Biochemist: How can a nanobody grip a helical surface where greasy side chains lie among charged ones that resist losing their water? The target is an archaeal VapC family toxin from a type II toxin-antitoxin system.

Target: MSKRKIEGIIDASTFYPLLKKVGKSAASLLTRLAILDLTKYELGNVIWKEHMLGLIDDWKNCIENWSKIIEEMQTYSIKIQHLKYVENIAIERNLTFYDASYIYVSEANNLKLITLDEDMLNKCKNSISLDKFLIEHP

Starting nanobody: EVQLVESGGGLVQPGGSLTLSCAASGSTSNIYIMAWYRQAPGKKRELVAGISIGGITAYMDSVKGRFTISRDNAKNSVYLQMNSLRAEDTAVYYCAAITLIGGYRVYWGQGTLVTVSS

Structure prediction before any mutation:
Amino acid sequence: MSKRKIEGIIDASTFYPLLKKVGKSAASLLTRLAILDLTKYELGNVIWKEHMLGLIDDWKNCIENWSKIIEEMQTYSIKIQHLKYVENIAIERNLTFYDASYIYVSEANNLKLITLDEDMLNKCKNSISLDKFLIEHP
Amino acid sequence: EVQLVESGGGLVQPGGSLTLSCAASGSTSNIYIMAWYRQAPGKKRELVAGISIGGITAYMDSVKGRFTISRDNAKNSVYLQMNSLRAEDTAVYYCAAITLIGGYRVYWGQGTLVTVSS
Repeated sequence: MSKRKIEGIIDASTFYPLLKKVGKSAASLLTRLAILDLTKYELGNVIWKEHMLGLIDDWKNCIENWSKIIEEMQTYSIKIQHLKYVENIAIERNLTFYDASYIYVSEANNLKLITLDEDMLNKCKNSISLDKFLIEHP
Repeated sequence: EVQLVESGGGLVQPGGSLTLSCAASGSTSNIYIMAWYRQAPGKKRELVAGISIGGITAYMDSVKGRFTISRDNAKNSVYLQMNSLRAEDTAVYYCAAITLIGGYRVYWGQGTLVTVSS
């Protein structure tokens, strides 16, 4: 594994559409980014939901291919001692605990938060859209 | 493969204006972002302005209000209108194209020199 500087954290709102659209072709971009441990559960749930809606024919292939990409990405998690700080962000900024977890990791590690969610863009100083991130960090 | 050709650079007095143009050719259907970067002697290449296919723009702070980026998707071209030019804008300006759908790649032009001097 190379010593790669992580430039940002990507949330599911941006990550899932990017995986669907570009897949393995985005690997050089995605290895510059991190996810949360939570992100894996969010992706698994979206795949399940889209299968139930008839939008994905081969969910096993989806998981297998995306798992290979995720395996190469750095993953952050929330530790027990950080729960009160994440909760404070959620309560004070009127967000779900899940969204606040992304903000906490972004702010605590001075990482950009790449998101399509307007609430996140408005409520996290380190947040940035994918388009602006790509323009600013080619 | 994408090829980029810049034009419009030159010598201008402080307070003057220039328009830079960049035309893309080759496999242009995958171009997601077109942008201008610049590099002054002894400095790192830095973003000046960029624009995505959906019209999202970004500008470096020092050029906001003075420079305007625009894009003509039919001509696969990007333009940088530079107004109120200052000596610190002197640099080689590079056009860049970023593909996404066909693979994440950054393509660079050869550069065009802009000199702001009295």

Structural biologist: Every structure and outcome here is computed, with no binding measurements behind it. Numbering runs sequentially along each chain, and substitutions are always in the binder, which starts without a reliable pose.

Biochemist: Could tryptophan in place of Ile56, in CDR2, give a tighter hold?

Structural biologist: No, the predicted hold is looser. The indole adds bulk, but neither design is placed well enough to show why that matters.

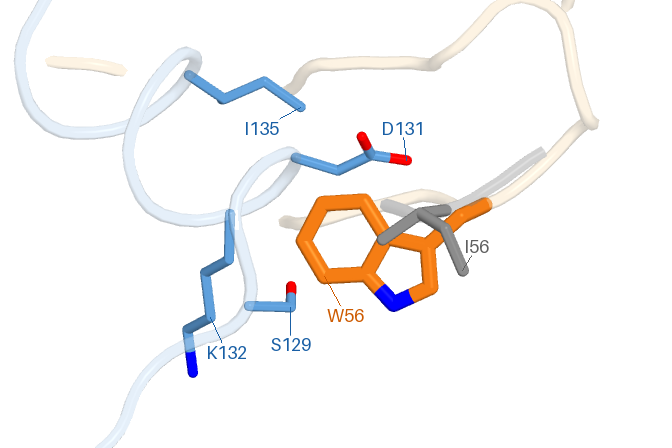
Tryptophan (orange) in place of Ile56 (gray), with target Ser129, Asp131, Lys132 and Ile135 (blue). The close-ups each come from a single predicted structure, whose polar contacts are dashed; the discussion ignores those that don't recur across predictions.

Biochemist: With asparagine in place of Tyr32 in CDR1 and threonine in place of Val106 in CDR3, is binding tighter or looser?

Structural biologist: Looser, by prediction. Both reduce hydrophobic surface, but this step cannot separate their effects.

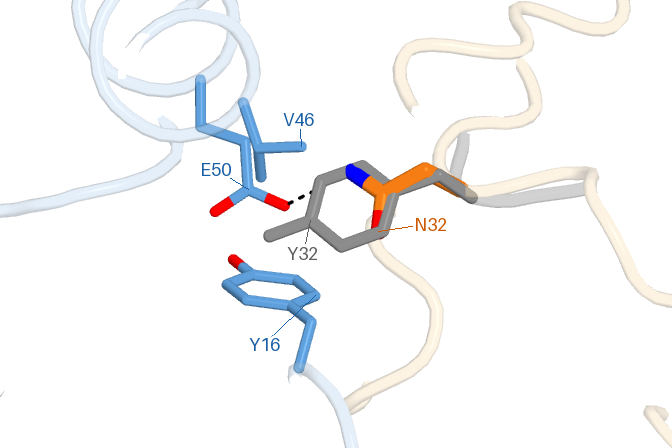
Asparagine in place of Tyr32, the old binder overlaid on the new pose, with target Tyr16, Val46 and Glu50.

Biochemist: Does a variant with leucine in place of Tyr32 bind less or more avidly?

Structural biologist: About equally, as modelled. The aromatic ring seems dispensable here, though the pose remains uncertain.

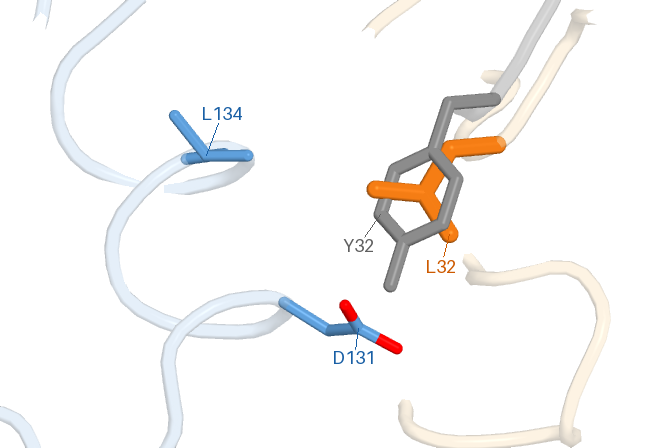
Leucine in place of Tyr32, with target Asp131 and Leu134.

Biochemist: Rank serine in place of Thr57, in CDR2, against the running best.

Structural biologist: They look equivalent in the prediction. Serine keeps the hydroxyl and drops a methyl, with no dependable contacts to interpret.

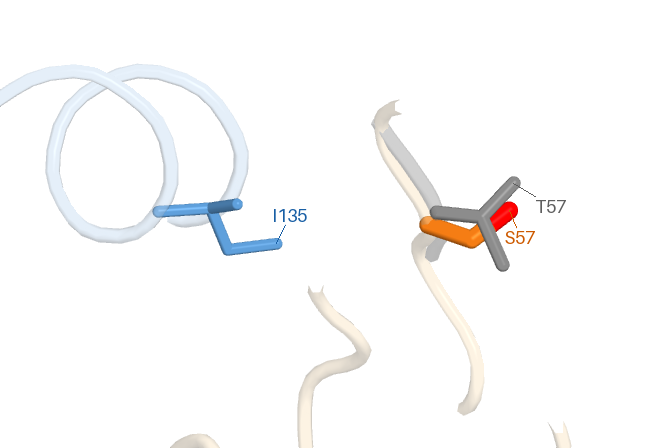
Serine in place of Thr57, with target Ile135.

Biochemist: Does asparagine in place of Tyr32, alone, enhance binding?

Structural biologist: No, it reduces predicted binding. Since leucine is tolerated, asparagine may be too small and polar. The starting design remains the running best.

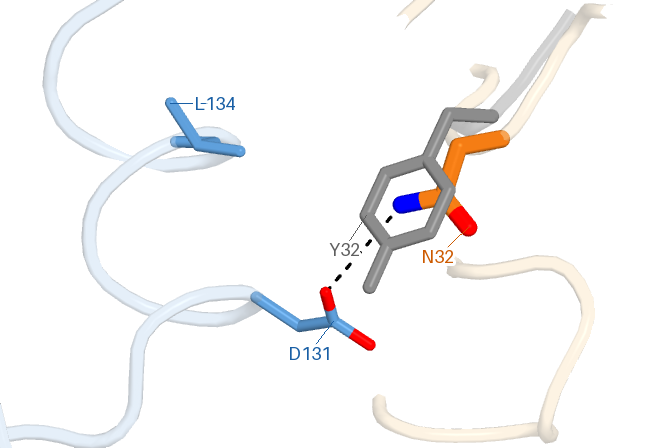
Asparagine in place of Tyr32, with target Asp131 and Leu134.

Biochemist: Could isoleucine in place of Thr57 tighten the hold?

Structural biologist: Yes, the computed hold is tighter, and this becomes the running best. A credible pose emerges, yet Ile57 only grazes target Lys132, so its contacts hardly explain the gain.

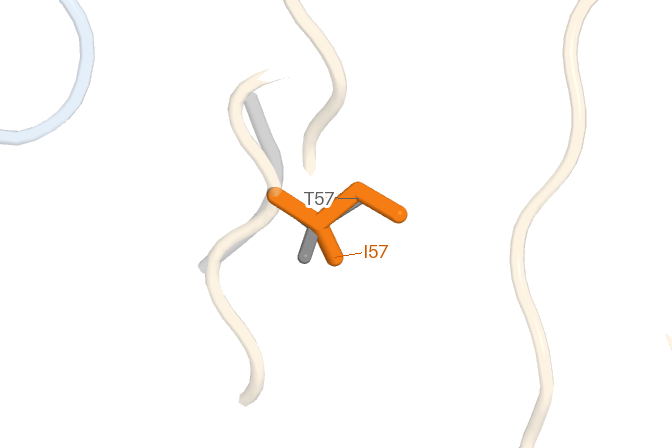
Isoleucine in place of Thr57, with no target residue near enough to draw.

Biochemist: With asparagine in place of Tyr32 and isoleucine in place of Tyr104, in CDR3, is binding tighter or looser?

Structural biologist: Far looser, as predicted, and the pose becomes uncertain. Tyr32 had hydrogen-bonded to target Asp131 and rested against it and Leu134. Tyr104 had covered target Leu29 and Leu134 while hydrogen-bonding to target Arg32. Isoleucine's side chain cannot make that bond, though either substitution could contribute.

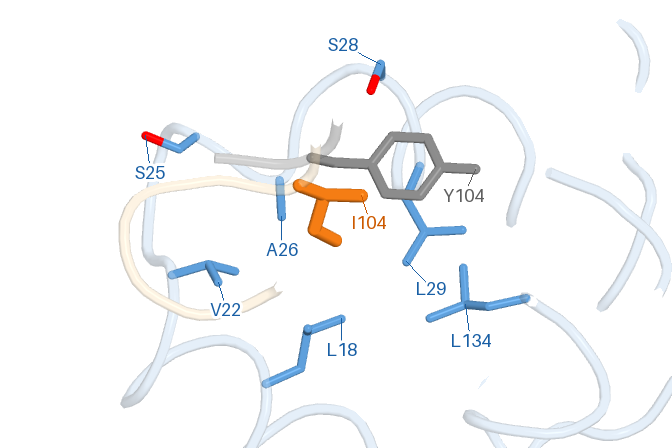
Isoleucine in place of Tyr104, with target residues including Ser25, Leu29 and Leu134.

Biochemist: Does aspartate in place of Ile57 make binding less or more avid?

Structural biologist: Less avid, in the model. The light touch on target Lys132 gives way to an unreliable pose. A nearby lysine evidently does not guarantee a useful salt bridge, and Ile57 stays.

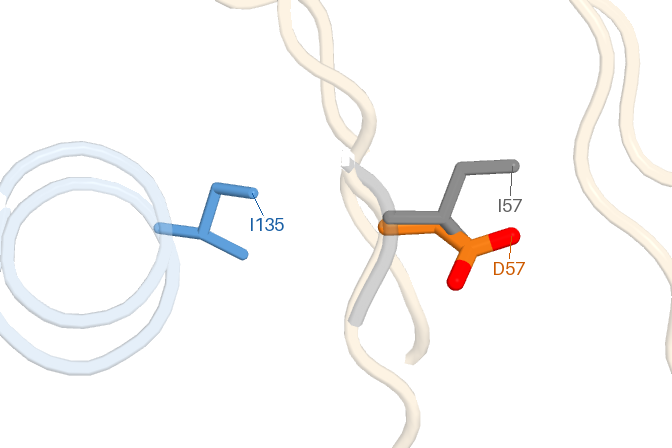
Aspartate in place of Ile57, with target Ile135.

Biochemist: Rank histidine in place of Tyr32, plus valine in place of Ile101 in CDR3, against the running best.

Structural biologist: The variant is predicted stronger, and both substitutions carry forward. His32 keeps the hydrogen bond and packing with target Asp131 but gives up Leu134. Val101, like isoleucine, lies against target Lys21. Elsewhere, binder Tyr104 gains a backbone hydrogen bond to target Ser25. The smaller side chains may let the loops settle better, but neither earns separate credit.

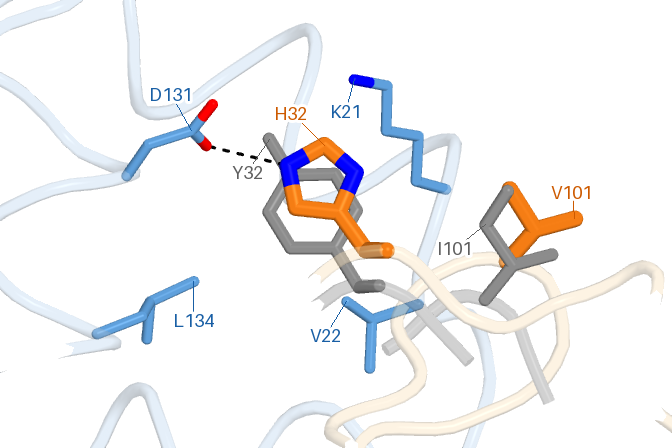
Histidine in place of Tyr32 and valine in place of Ile101, with target Lys21, Val22, Asp131 and Leu134.

Biochemist: Does leucine in place of Ile51, in CDR2, with asparagine in place of Tyr104 enhance binding?

Structural biologist: No, predicted binding falls sharply, leaving no trustworthy pose. Ile51 had only brushed target Ile135, whereas Tyr104 had engaged target Ser25, Leu29, Arg32 and Leu134. Losing the ring is the likelier cause, although leucine could disturb CDR2.

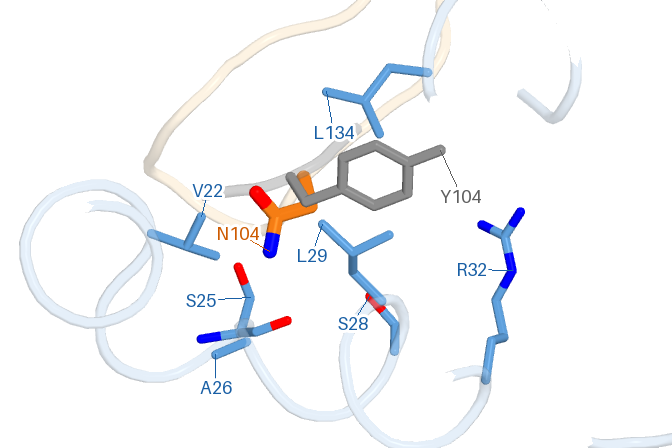
Asparagine in place of Tyr104, overlaid on the earlier pose, with target residues including Ser25, Leu29, Arg32 and Leu134.

Biochemist: Could aspartate in place of Gly54 and valine in place of Ile56, both in CDR2, tighten the hold?

Structural biologist: Yes, the modelled hold tightens, making this the running best. Val56 preserves isoleucine's packing against target Asp131 and Lys132. Gly54 had no consistent contact, and Asp54 now sits near target Asp131, where like charges should repel. These contacts leave the improvement unexplained.

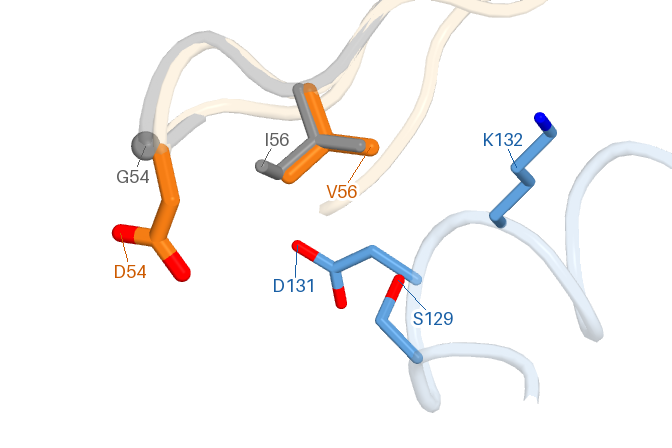
Valine in place of Ile56 and aspartate in place of Gly54, with target Ser129, Asp131 and Lys132.

Biochemist: Is a variant with isoleucine in place of Thr99, in CDR3, tighter or looser?

Structural biologist: Neither; predicted affinity roughly matches the running best. Neither side chain consistently reaches the target, which may explain the indifference. Thr99 stays.

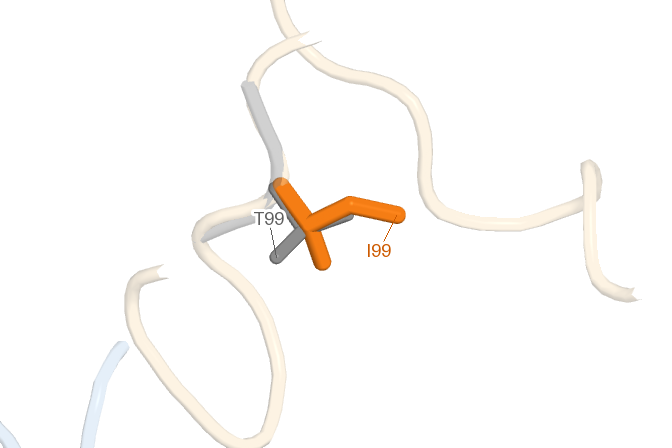
Isoleucine in place of Thr99, with no target residue near enough to draw.

Biochemist: With proline in place of Ile51 and isoleucine in place of Tyr104, is binding less or more avid?

Structural biologist: Much less avid, by prediction, and the binder sits differently. Position 51 now grazes target Leu55 instead of Ile135, while Ile104 meets target Val46 and Lys49 instead of tyrosine's partners. Proline may distort the backbone, and losing tyrosine may remove an anchor.

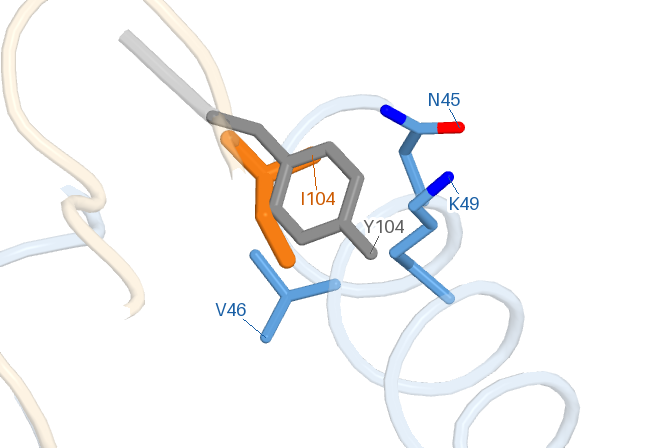
Isoleucine in place of Tyr104, the old binder overlaid on the new pose, with target Asn45, Val46 and Lys49.

Biochemist: Rank tyrosine in place of Val101, plus arginine in place of Gly103, against the running best.

Structural biologist: The running best is expected to bind far more strongly. Its Val101 leans on target Lys21, and Gly103 hydrogen-bonds backbone to backbone with target Val22. The variant has no dependable pose, perhaps because bulky side chains prevent CDR3's close approach.

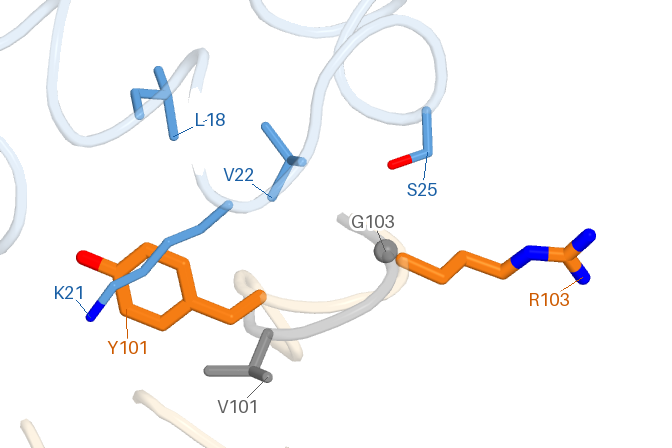
Tyrosine in place of Val101 and arginine in place of Gly103, with target Leu18, Lys21, Val22 and Ser25.

Biochemist: Does asparagine in place of His32 with arginine in place of Gly102 enhance binding?

Structural biologist: No, computed binding drops greatly, and placement becomes uncertain. His32 had hydrogen-bonded to target Asp131, and Gly102's backbone to that of target Lys21. Arginine may restrict CDR3's shape or repel that lysine, but asparagine at 32 is already unfavorable in the starting design, so the blame may be shared.

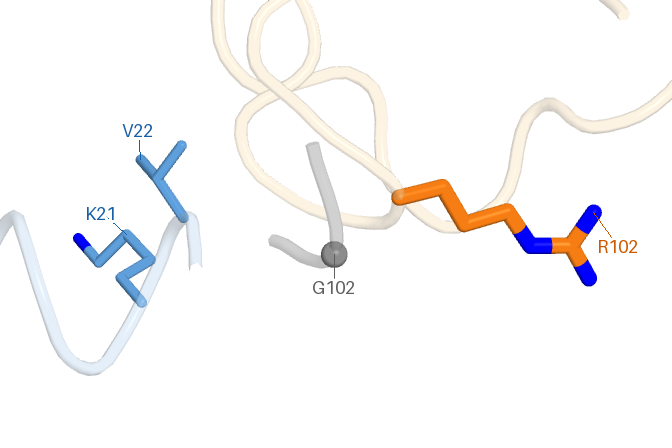
Arginine in place of Gly102, overlaid on the earlier pose, with target Lys21 and Val22.

Biochemist: Could tyrosine in place of His32 and isoleucine in place of Val56 tighten the hold?

Structural biologist: No, the predicted hold is far looser. Both positions keep their contacts, and Tyr32 regains target Leu134. However, binder Ala58 loses target Lys132, binder Leu100 trades target Lys21 for Leu18, and binder Gly102 loses its backbone bond to target Lys21. The larger pair may nudge the rest of the interface out of position.

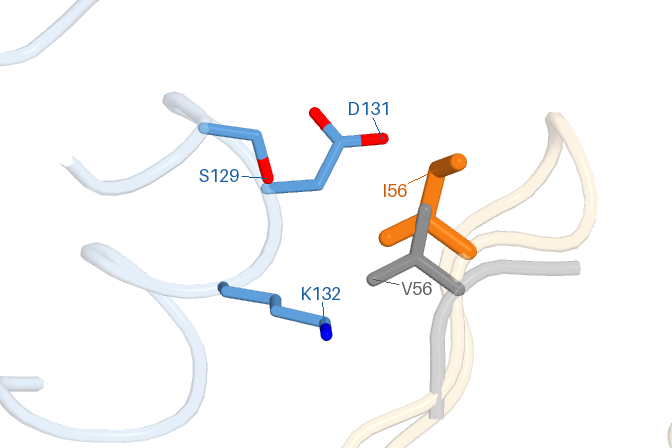
Isoleucine in place of Val56, with target Ser129, Asp131 and Lys132.

Biochemist: Which design is best overall?

Structural biologist: The one carrying His32, Asp54, Val56, Ile57 and Val101. It is predicted to bind far better than the start, with moderate confidence in its interface.

Its sequence: EVQLVESGGGLVQPGGSLTLSCAASGSTSNIHIMAWYRQAPGKKRELVAGISIDGVIAYMDSVKGRFTISRDNAKNSVYLQMNSLRAEDTAVYYCAAITLVGGYRVYWGQGTLVTVSS

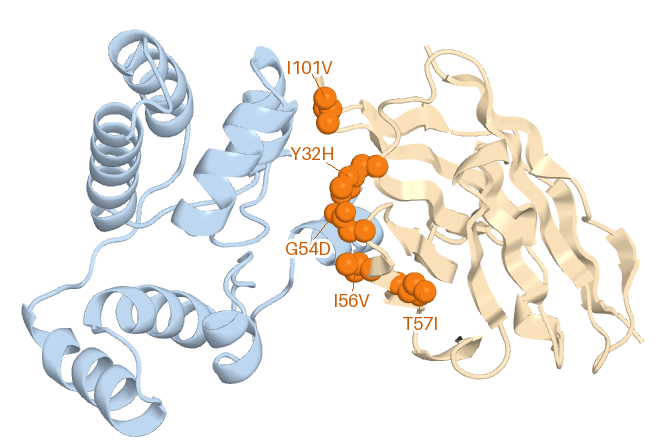
The final complex, target pale blue and binder pale orange, with side chains that differ from the start as orange spheres.

Biochemist: What does this target want from a binder?

Structural biologist: The predictions favor tyrosine at 104, whose ring covers target leucines while its polar groups make hydrogen bonds. They favor a compact CDR3, with Leu100 and Val101 against target Lys21, and Gly102 and Gly103 bonding to the target backbone.

Around target Asp131 and Lys132, they favor hydrogen-bond donors, His32 and Ser52, beside small hydrophobic Val56 and Ala58. Isoleucine is preferred at 57 for unclear reasons, and Asp54 has no separately established benefit. Binder Ile33, Tyr37, Leu47 and Val106 cover the target's C-terminal end, though none is varied alone.

The predictions argue against asparagine at 32, tryptophan at 56 and aspartate at 57. From paired substitutions only, they also discourage replacing Tyr104, adding bulk at 101 to 103, or restoring Tyr32 and Ile56 together.